Designing a minibinder for ATP synthase mitochondrial F1 complex assembly factor 1

The target is ATP synthase mitochondrial F1 complex assembly factor 1 from Mesangiospermae.

Target sequence, possibly one domain of the protein: VWEGYHLGRGHIGVSIKAKLYRLLEQRSATCPYFVIPLWRGSGYTTMFMQVQLPHMIFTGLEDYKARGTQASPYYTITHFTEFAETKDTVLVRGDVVFTSKLTDAEAKCLLVTAHSFYLNDVRYKLVERFNKETHDFEFKDVLQALEMPSM

Starting binder sequence: MSKFYESLDEKEKELYDKVVEILKKYEKEEDYEEKAFKELLEIIDKDMDEKEFLRALAIFFQAKKEFFLNN

Predicted starting complex, target first:
Amino acid sequence: VWEGYHLGRGHIGVSIKAKLYRLLEQRSATCPYFVIPLWRGSGYTTMFMQVQLPHMIFTGLEDYKARGTQASPYYTITHFTEFAETKDTVLVRGDVVFTSKLTDAEAKCLLVTAHSFYLNDVRYKLVERFNKETHDFEFKDVLQALEMPSM
Amino acid sequence: MSKFYESLDEKEKELYDKVVEILKKYEKEEDYEEKAFKELLEIIDKDMDEKEFLRALAIFFQAKKEFFLNN
């Protein structure tokens, strides 16, 4: 119902368990920045992700390089915690800002990918490296993690 | 200095120190982050590859975090 309501209105709806949202809170408090690819047929473009819970904000990396905080985000994710205690559920809405730049499928993929980097223990090590050990961070490792997710 | 700062190479430490100076310049302004980041973009190499830019970006944000926690 939540998912169906948002589909086709430039929104993506999912839900996660409250325990996972608390993990997201814990991890993003110390590591609020990351970079992930947005796949396009023959390649990808790099998205800069800023976690400012309850929001996650996605800006094109080249746009951010050119304009900084004046760059318009392509996509935002909002978490709604009203049911976390009563239903063990956090509702999640993805809002596509530029519908000409993102399909619903791409927006869903960004949402799932962003959560996976914070909620999967192996992937989160890359987030920690980006934020805390930046000299050792390489974007090719992000691409490799996404190309071989079931290793 | 912080553990993050100690992990940086010499060039990266120079950038970190410049970011701190820029933040001091704008720290009391409501739009301090926008102004500080614009000034950062003026001092970094515009031909910097993506890997180098990602490092500069991470340095900017970590320096910002540490600056306001300690000041």
């Amino acid at each position: 119902v939540w998912e169906g309501y948002h589909l086709g209105r430039g929104h993506i709806g999912v839900s996660i368990k409250a325990k996972l949202y608390r993990l997201l809170e814990q991890r993003s408090a110390t590591c609020p920045y990351f970079v992930i690819p947005l796949w396009r047929g023959s390649g990808y473009t790099t998205m800069f992700m800023q976690v400012q819970l309850p929001h996650m904000i996605f800006t094109g990396l080249e746009d951010y390089k050119a304009r900084g905080t004046q760059a318009s985000p392509y996509y935002t994710i909002t978490h709604f915690t009203e049911f976390a205690e009563t239903k063990d559920t956090v509702l999640v809405r993805g809002d596509v800002v530029f519908t000409s730049k993102l399909t619903d499928a791409e927006a869903k993929c960004l949402l799932v990918t962003a959560h996976s980097f914070y909620l999967n223990d192996v992937r989160y090590k890359l987030v920690e490296r980006f934020n805390k050990e930046t000299h050792d961070f390489e974007f090719k490792d992000v691409l490799q993690a996404l190309e071989m997710p079931s290793m | 200095m912080s553990k993050f700062y100690e992990s940086l190479d010499e060039k990266e430490k120079e950038l970190y120190d410049k970011v701190v100076e820029i933040l001091k310049k704008y720290e009391k302004e409501e739009d301090y982050e926008e102004k500080a980041f614009k000034e950062l973009l003026e001092i970094i190499d515009k031909d910097m590859d993506e890997k180098e830019f990602l490092r500069a970006l991470a340095i900017f944000f970590q320096a910002k975090k540490e600056f306001f926690l300690n000041n």

Nothing here is measured in a laboratory: every structure and outcome is a computer prediction.

Round 1. Binder E50, in helix 4, hydrogen-bonds to target T46 and rests against target L61. What does E50->D do to complex formation? Result: Complex formation is predicted to be disfavoured, so the starting design remains the incumbent. The variant cannot be placed reliably on the target, which leaves its contacts unknown. Aspartate keeps the charge but is one carbon shorter, suggesting that this position needs enough length to reach its partners.

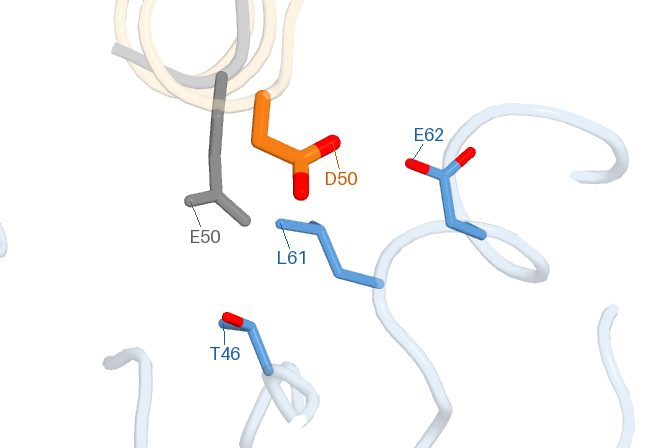
Binder mutation E50->D beside target T46, L61 and E62, with the old side chain in gray, the new one in orange and target residues in blue. In every panel, a dashed line is a polar contact in that particular model; some don't hold up in repeat predictions, and the text doesn't count them.

Round 2. Further along helix 4, binder F61 sits among the aromatic rings of target Y33, F48 and Y64. Could F61->W weaken the interaction? Result: Yes, it is predicted to weaken it, and F61 stays. No dependable arrangement of the complex emerges. Tryptophan is aromatic too, but its fused rings may be too bulky for a site that accommodates phenylalanine.

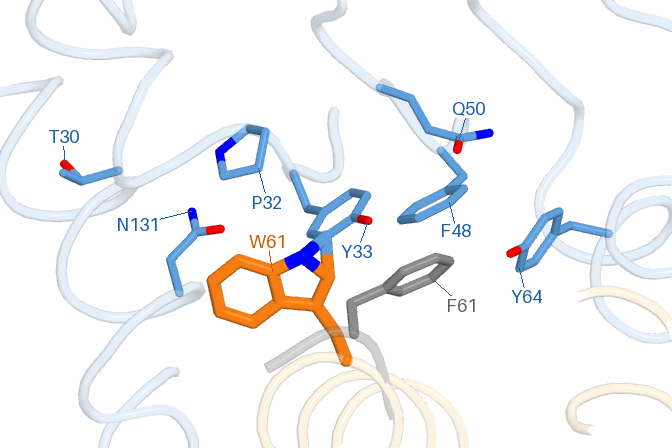
Binder mutation F61->W, with nearby target residues including Y33, F48 and Y64.

Round 3. Binder F37, in helix 3, lies against target Y64 and G68, where a target helix gives way to a loop. Which is expected to bind more tightly, the F37->I variant or the incumbent? Result: The prediction favours the variant, which becomes the incumbent. Binder I37 still meets target Y64 and now touches T69 in place of G68. Elsewhere, binder R55 shifts its hydrogen bond from the backbone of target H135 to its side chain, while binder F4 and A58 lose contact with target K132 and F130, respectively. A compact, branched side chain may fit this corner better than a flat ring.

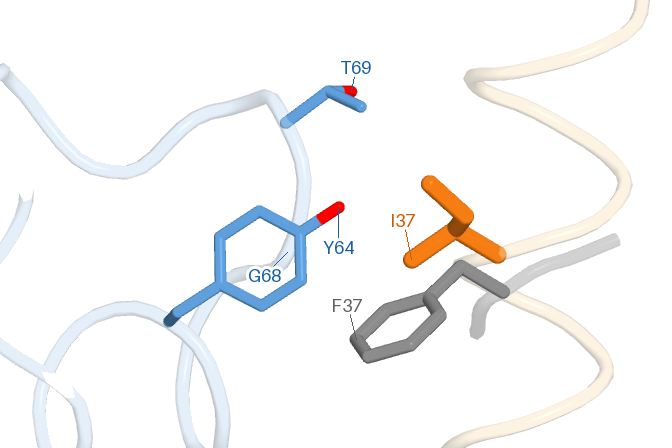
Binder mutation F37->I beside target Y64, G68 and T69.

Round 4. Binder L41, also in helix 3, leans on target K65. Does the L41->E variant outperform the incumbent at binding? Result: No, it is predicted to underperform by a wide margin, and L41 is kept. The modelled placement is too uncertain to show new contacts. Glutamate beside lysine might seem to promise a salt bridge, but much of a lysine side chain is hydrocarbon. Leucine probably covers that nonpolar stretch, where a charged group would be costly to bury.

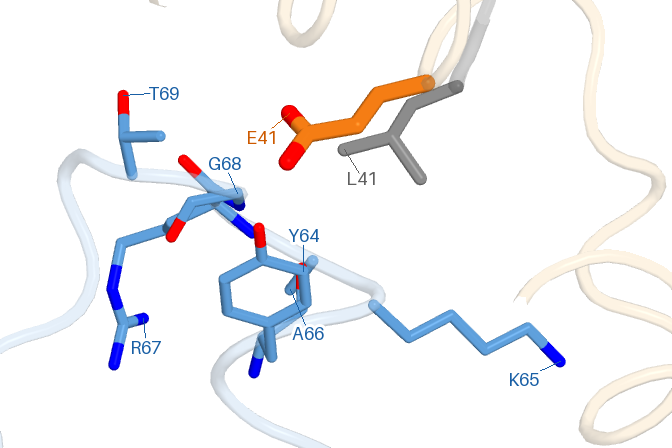
Binder mutation L41->E, overlaid on the incumbent's pose, with target residues Y64 through T69.

Round 5. Binder I59 belongs to helix 4 but has no consistent contact with the target. How does I59->T affect complex formation? Result: Complex formation is predicted to be favoured, and T59 is carried forward. The threonine makes no lasting contact either. Its neighbour, binder A58, regains contact with target F130, and binder R55 loses a hydrogen bond to the backbone of target T134. The smaller, more polar residue may let the helix settle differently, though the contacts do not clearly explain the gain.

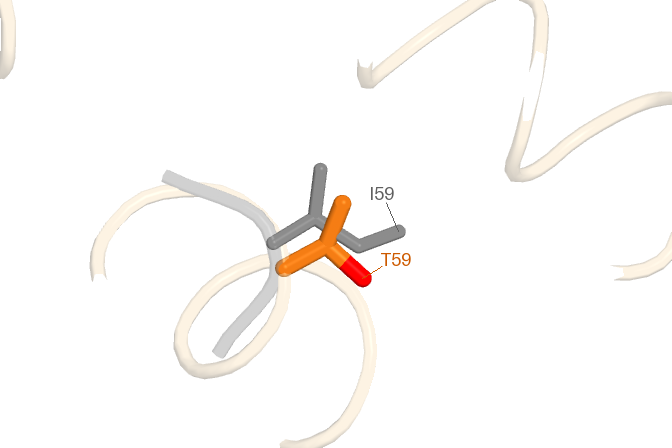
Binder mutation I59->T, with no target residue close enough to be drawn.

Round 6. Binder I37 touches target Y64 and T69. With T59 now in the binder, could the reversal I37->F weaken the interaction? Result: Yes, weaker binding is predicted, so I37 stays. The phenylalanine returns to target Y64 and G68. Binder D9 picks up a contact with target H135, while the backbone of binder K46 loses its hydrogen bond to target K65. Isoleucine comes out ahead in both backgrounds, which supports the idea that its shape suits this spot.

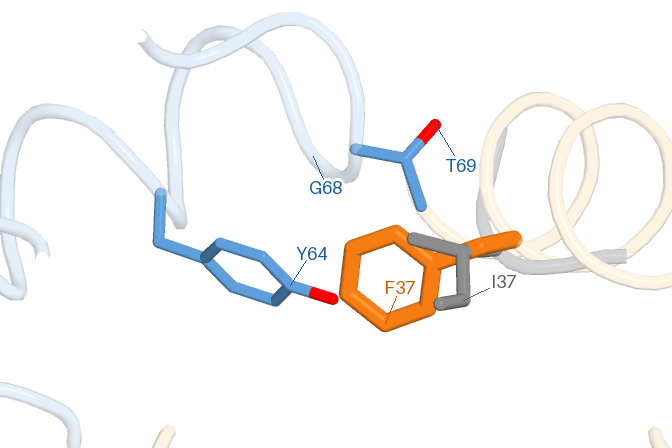
Binder mutation I37->F beside target Y64, G68 and T69.

Round 7. Binder D17, in helix 2, sits away from the target. Which should bind more tightly, the D17->N variant or the incumbent? Result: Neither; they look equivalent in the prediction, and D17 is retained. The asparagine also stays clear of the target, although the hydrogen bond from the backbone of binder K46 to target K65 disappears. The charge at this position seems to matter little, and losing that bond alone is unlikely to explain round 6.

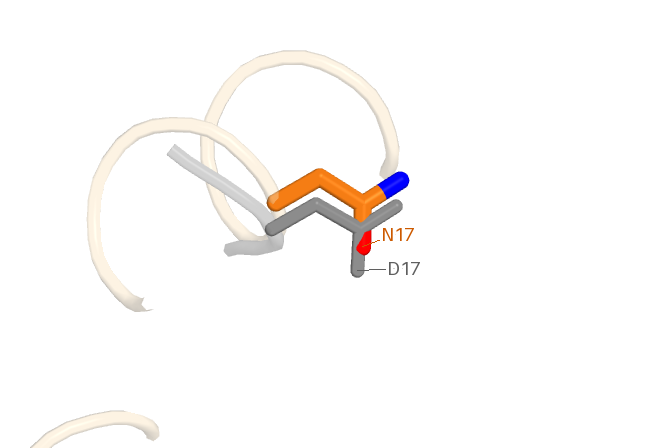
Binder mutation D17->N, with no target residue near enough to appear.

Round 8. Binder A58, in the middle of helix 4, nestles against target F130 and T134. Does the A58->G variant outperform the incumbent at binding? Result: Yes, it is predicted to do so, and it takes over as the incumbent. The glycine only grazes target T134. Binder S7 now rests on target H135, and binder E50 comes near the similarly charged target E62. Glycine usually destabilises a helix, but removing the methyl group may let this one sit closer to the target.

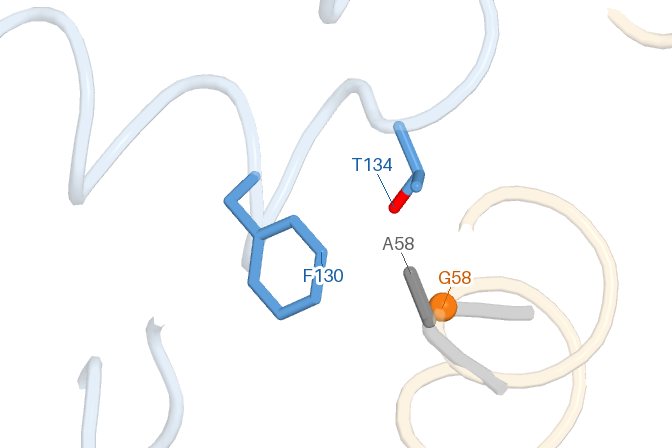
Binder mutation A58->G beside target F130 and T134.

Round 9. One helical turn further on, binder Q62 just brushes target N131 and K132. What follows for complex formation from Q62->G? Result: It is predicted to be favoured, and G62 joins the incumbent. The glycine has no persistent target contact, but the partners of target H135 change. Binder S7 lets go of it, binder D9 and E12 settle against it, and E12 also forms a hydrogen bond to it. Removing a marginal side chain may allow a shift that benefits another part of the interface.

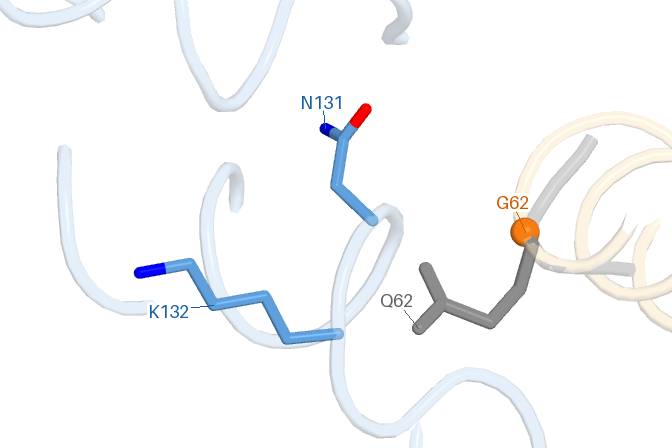
Binder mutation Q62->G beside target N131 and K132.

Round 10. Binder E12, in helix 2, now lies against target H135 and hydrogen-bonds to it. Could E12->H weaken the interaction? Result: Yes, it is expected to, and E12 stays. The new histidine has no regular contact with the target, and a salt bridge gained between binder R55 and target E138 does not make up the difference. Glutamate's flexible reach and its ability to accept hydrogen bonds probably make it the better partner for target H135.

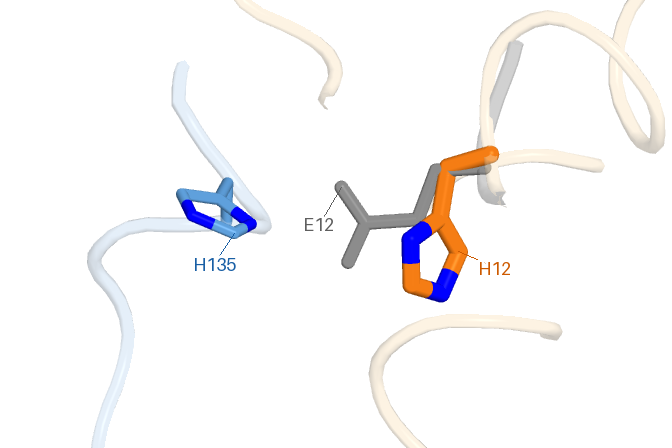
Binder mutation E12->H beside target H135.

Round 11. Binder E50 hydrogen-bonds to target T46, touches both T46 and L61, and lies near the negative charge of target E62. Between the E50->K variant and the incumbent, which should bind more tightly? Result: Neither; their predicted binding is about equal, so E50 remains. Lysine preserves the hydrogen bond and the packing, removes the pairing of like charges and also reaches target F139. Taken with round 1, this suggests that length matters more here than the sign of the charge.

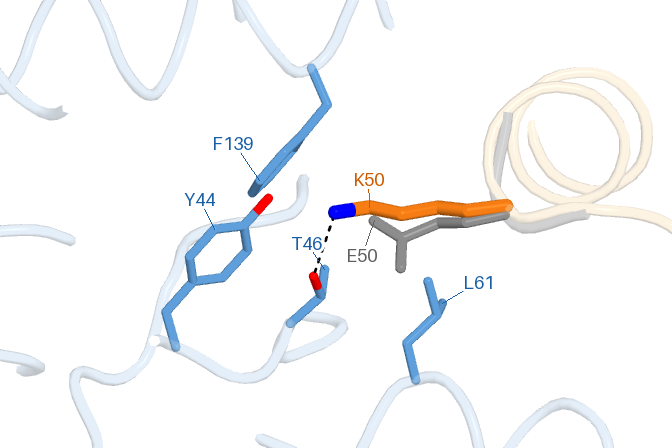
Binder mutation E50->K beside target Y44, T46, L61 and F139.

Round 12. Binder D9, in the loop between helices 1 and 2, rests against target H135. Does the D9->L variant outperform the incumbent at binding? Result: No, it is predicted to underperform and is set aside. Leucine fails to hold the contact, and binder E12 also loses its hydrogen bond and packing with target H135, as binder S7 takes over both roles. Aspartate often stabilises the start of a helix, so it may help to position E12.

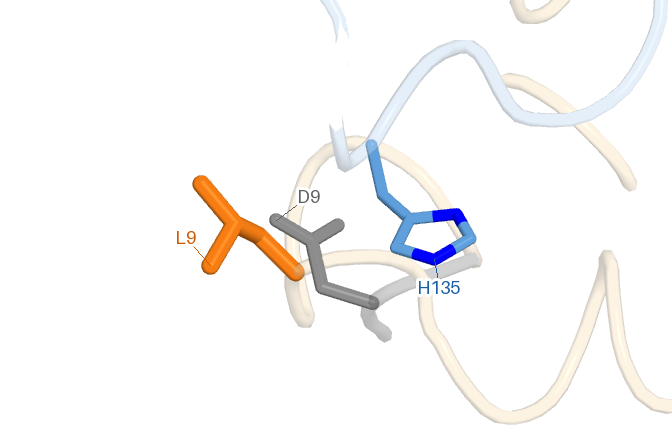
Binder mutation D9->L beside target H135.

Round 13. In the incumbent, binder F4 of helix 1 lies along target K132. How does F4->W change complex formation? Result: Complex formation is predicted to be strongly disfavoured, and F4 is kept. Tryptophan makes a hydrogen bond to the backbone of target K132. However, binder I37 loses a contact with target G68, and binder K65 loses its hydrogen bond to the backbone of target T30. These scattered losses suggest that the larger ring nudges the whole binder out of position.

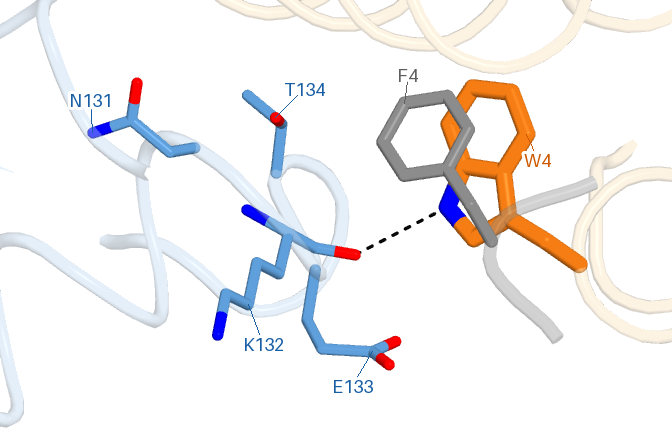
Binder mutation F4->W beside target N131, K132, E133 and T134.

Round 14. Back in the binder's first loop, D9 touches target H135. Could D9->T, which brings in a small, uncharged polar side chain, weaken the interaction? Result: Yes, the computed interaction is weaker, and D9 stays. Threonine has no sustained contact with the target, and binder E12 again loses its hold on target H135. With leucine and threonine causing the same loss, polarity alone seems insufficient, and aspartate's charge or shape probably matters.

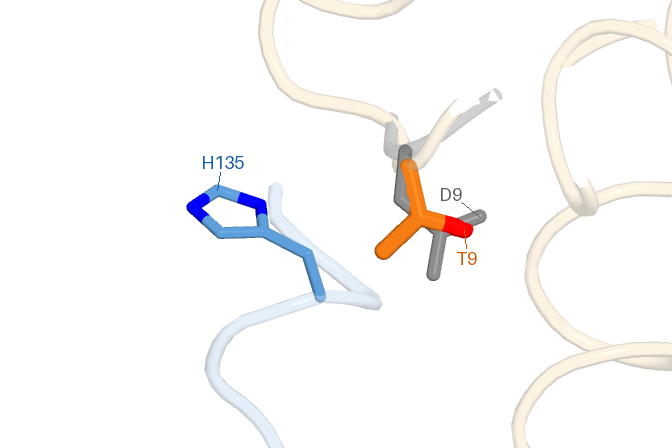
Binder mutation D9->T beside target H135.

Round 15. F4->M replaces the binder ring that contacts target K132 with a flexible, nonpolar chain. Which is expected to bind more tightly, this variant or the incumbent? Result: The incumbent is predicted to, and it keeps its place. Methionine only skims target K132 and T134, although binder R55 gains a hydrogen bond to target H135 and a salt bridge with target E138. Phenylalanine may offer a firmer surface than methionine without the bulk of tryptophan.

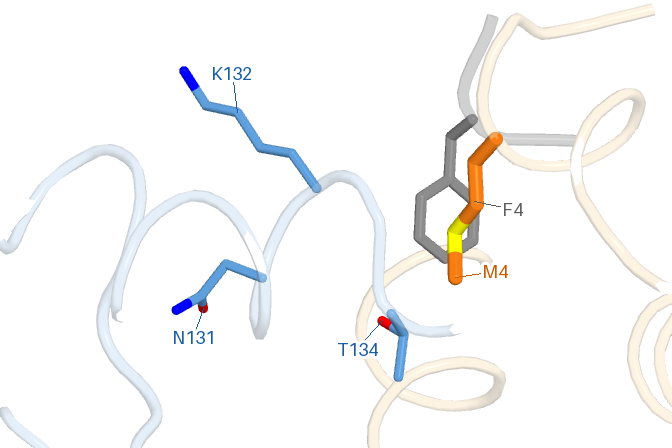
Binder mutation F4->M beside target N131, K132 and T134.

Round 16. Binder K65, late in helix 4, donates a hydrogen bond to the backbone of target T30. Does the K65->L variant outperform the incumbent at binding? Result: No, they are predicted to perform alike, and the lysine is retained. Leucine settles against target P32 and Y33 instead. Binder R55 gains a hydrogen bond to target H135, while binder E50 and L54 lose their packing with target T46 and F130, respectively. The gains and losses plausibly cancel.

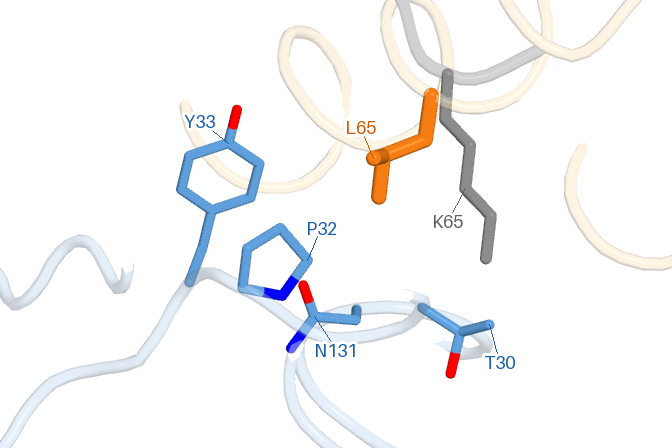
Binder mutation K65->L beside target T30, P32, Y33 and N131.

Round 17. Binder R55, in helix 4, lies against target H135 and hydrogen-bonds to its backbone. What is the effect of R55->M on complex formation? Result: It is predicted to be disfavoured, and R55 stays. Methionine touches target T134 and H135, but its side chain cannot donate a hydrogen bond. The position probably needs arginine's polar, charged tip as well as its length.

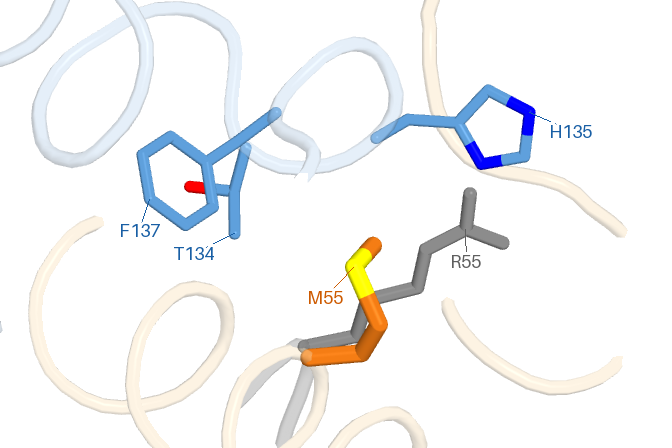
Binder mutation R55->M beside target T134, H135 and F137.

The best design overall carries F37->I/A58->G/I59->T/Q62->G. Its interface is modelled with confidence, and its predicted binding is far better than that of the starting design.

Final binder sequence: MSKFYESLDEKEKELYDKVVEILKKYEKEEDYEEKAIKELLEIIDKDMDEKEFLRALGTFFGAKKEFFLNN

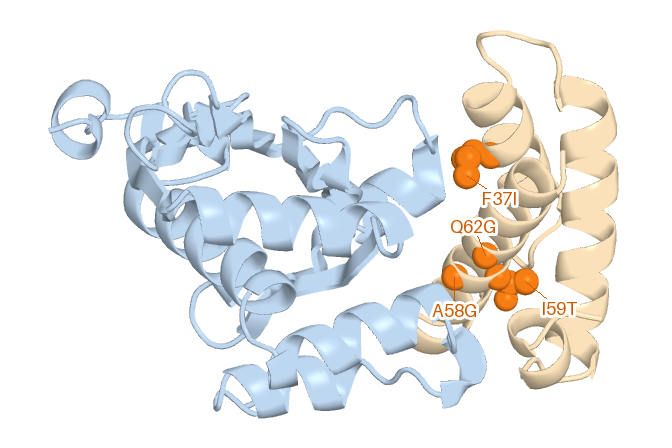
The whole final complex, with the target in pale blue, the binder in pale orange and the side chains that differ from the start as orange spheres.

What does this target want from a binder? The predictions favour a nonpolar face on helix 4. Binder F53 and L54 cover target L61, with L54 also reaching target V35 and F130, while binder L57 and F61 between them meet target Y33, F48 and Y64. Of these binder residues only F61 is tested, so the case for the others rests on modelled contacts. On helix 3, the predictions prefer a branched isoleucine at binder position 37 and a nonpolar leucine at 41. They also prefer glycine at binder positions 58 and 62, facing the target stretch from F130 to T134, and threonine at 59, whose benefit appears indirect.

Around this core, the predictions favour binder D9, E12 and R55 gathered at target H135, and binder F4 against target K132. Binder position 50 does best with a long side chain that can hydrogen-bond to target T46, with either charge accepted, and binder position 65 tolerates lysine or leucine. Untested hydrogen bonds also link binder E34 to target Q70, binder K64 to target Y33, and the backbones of binder K46 and M48 to target K65.

The predictions argue most strongly against glutamate at binder position 41 and tryptophan at 4. They also disfavour tryptophan at 61, phenylalanine at 37, aspartate at 50, methionine at 4 or 55, histidine at 12, and leucine or threonine at 9.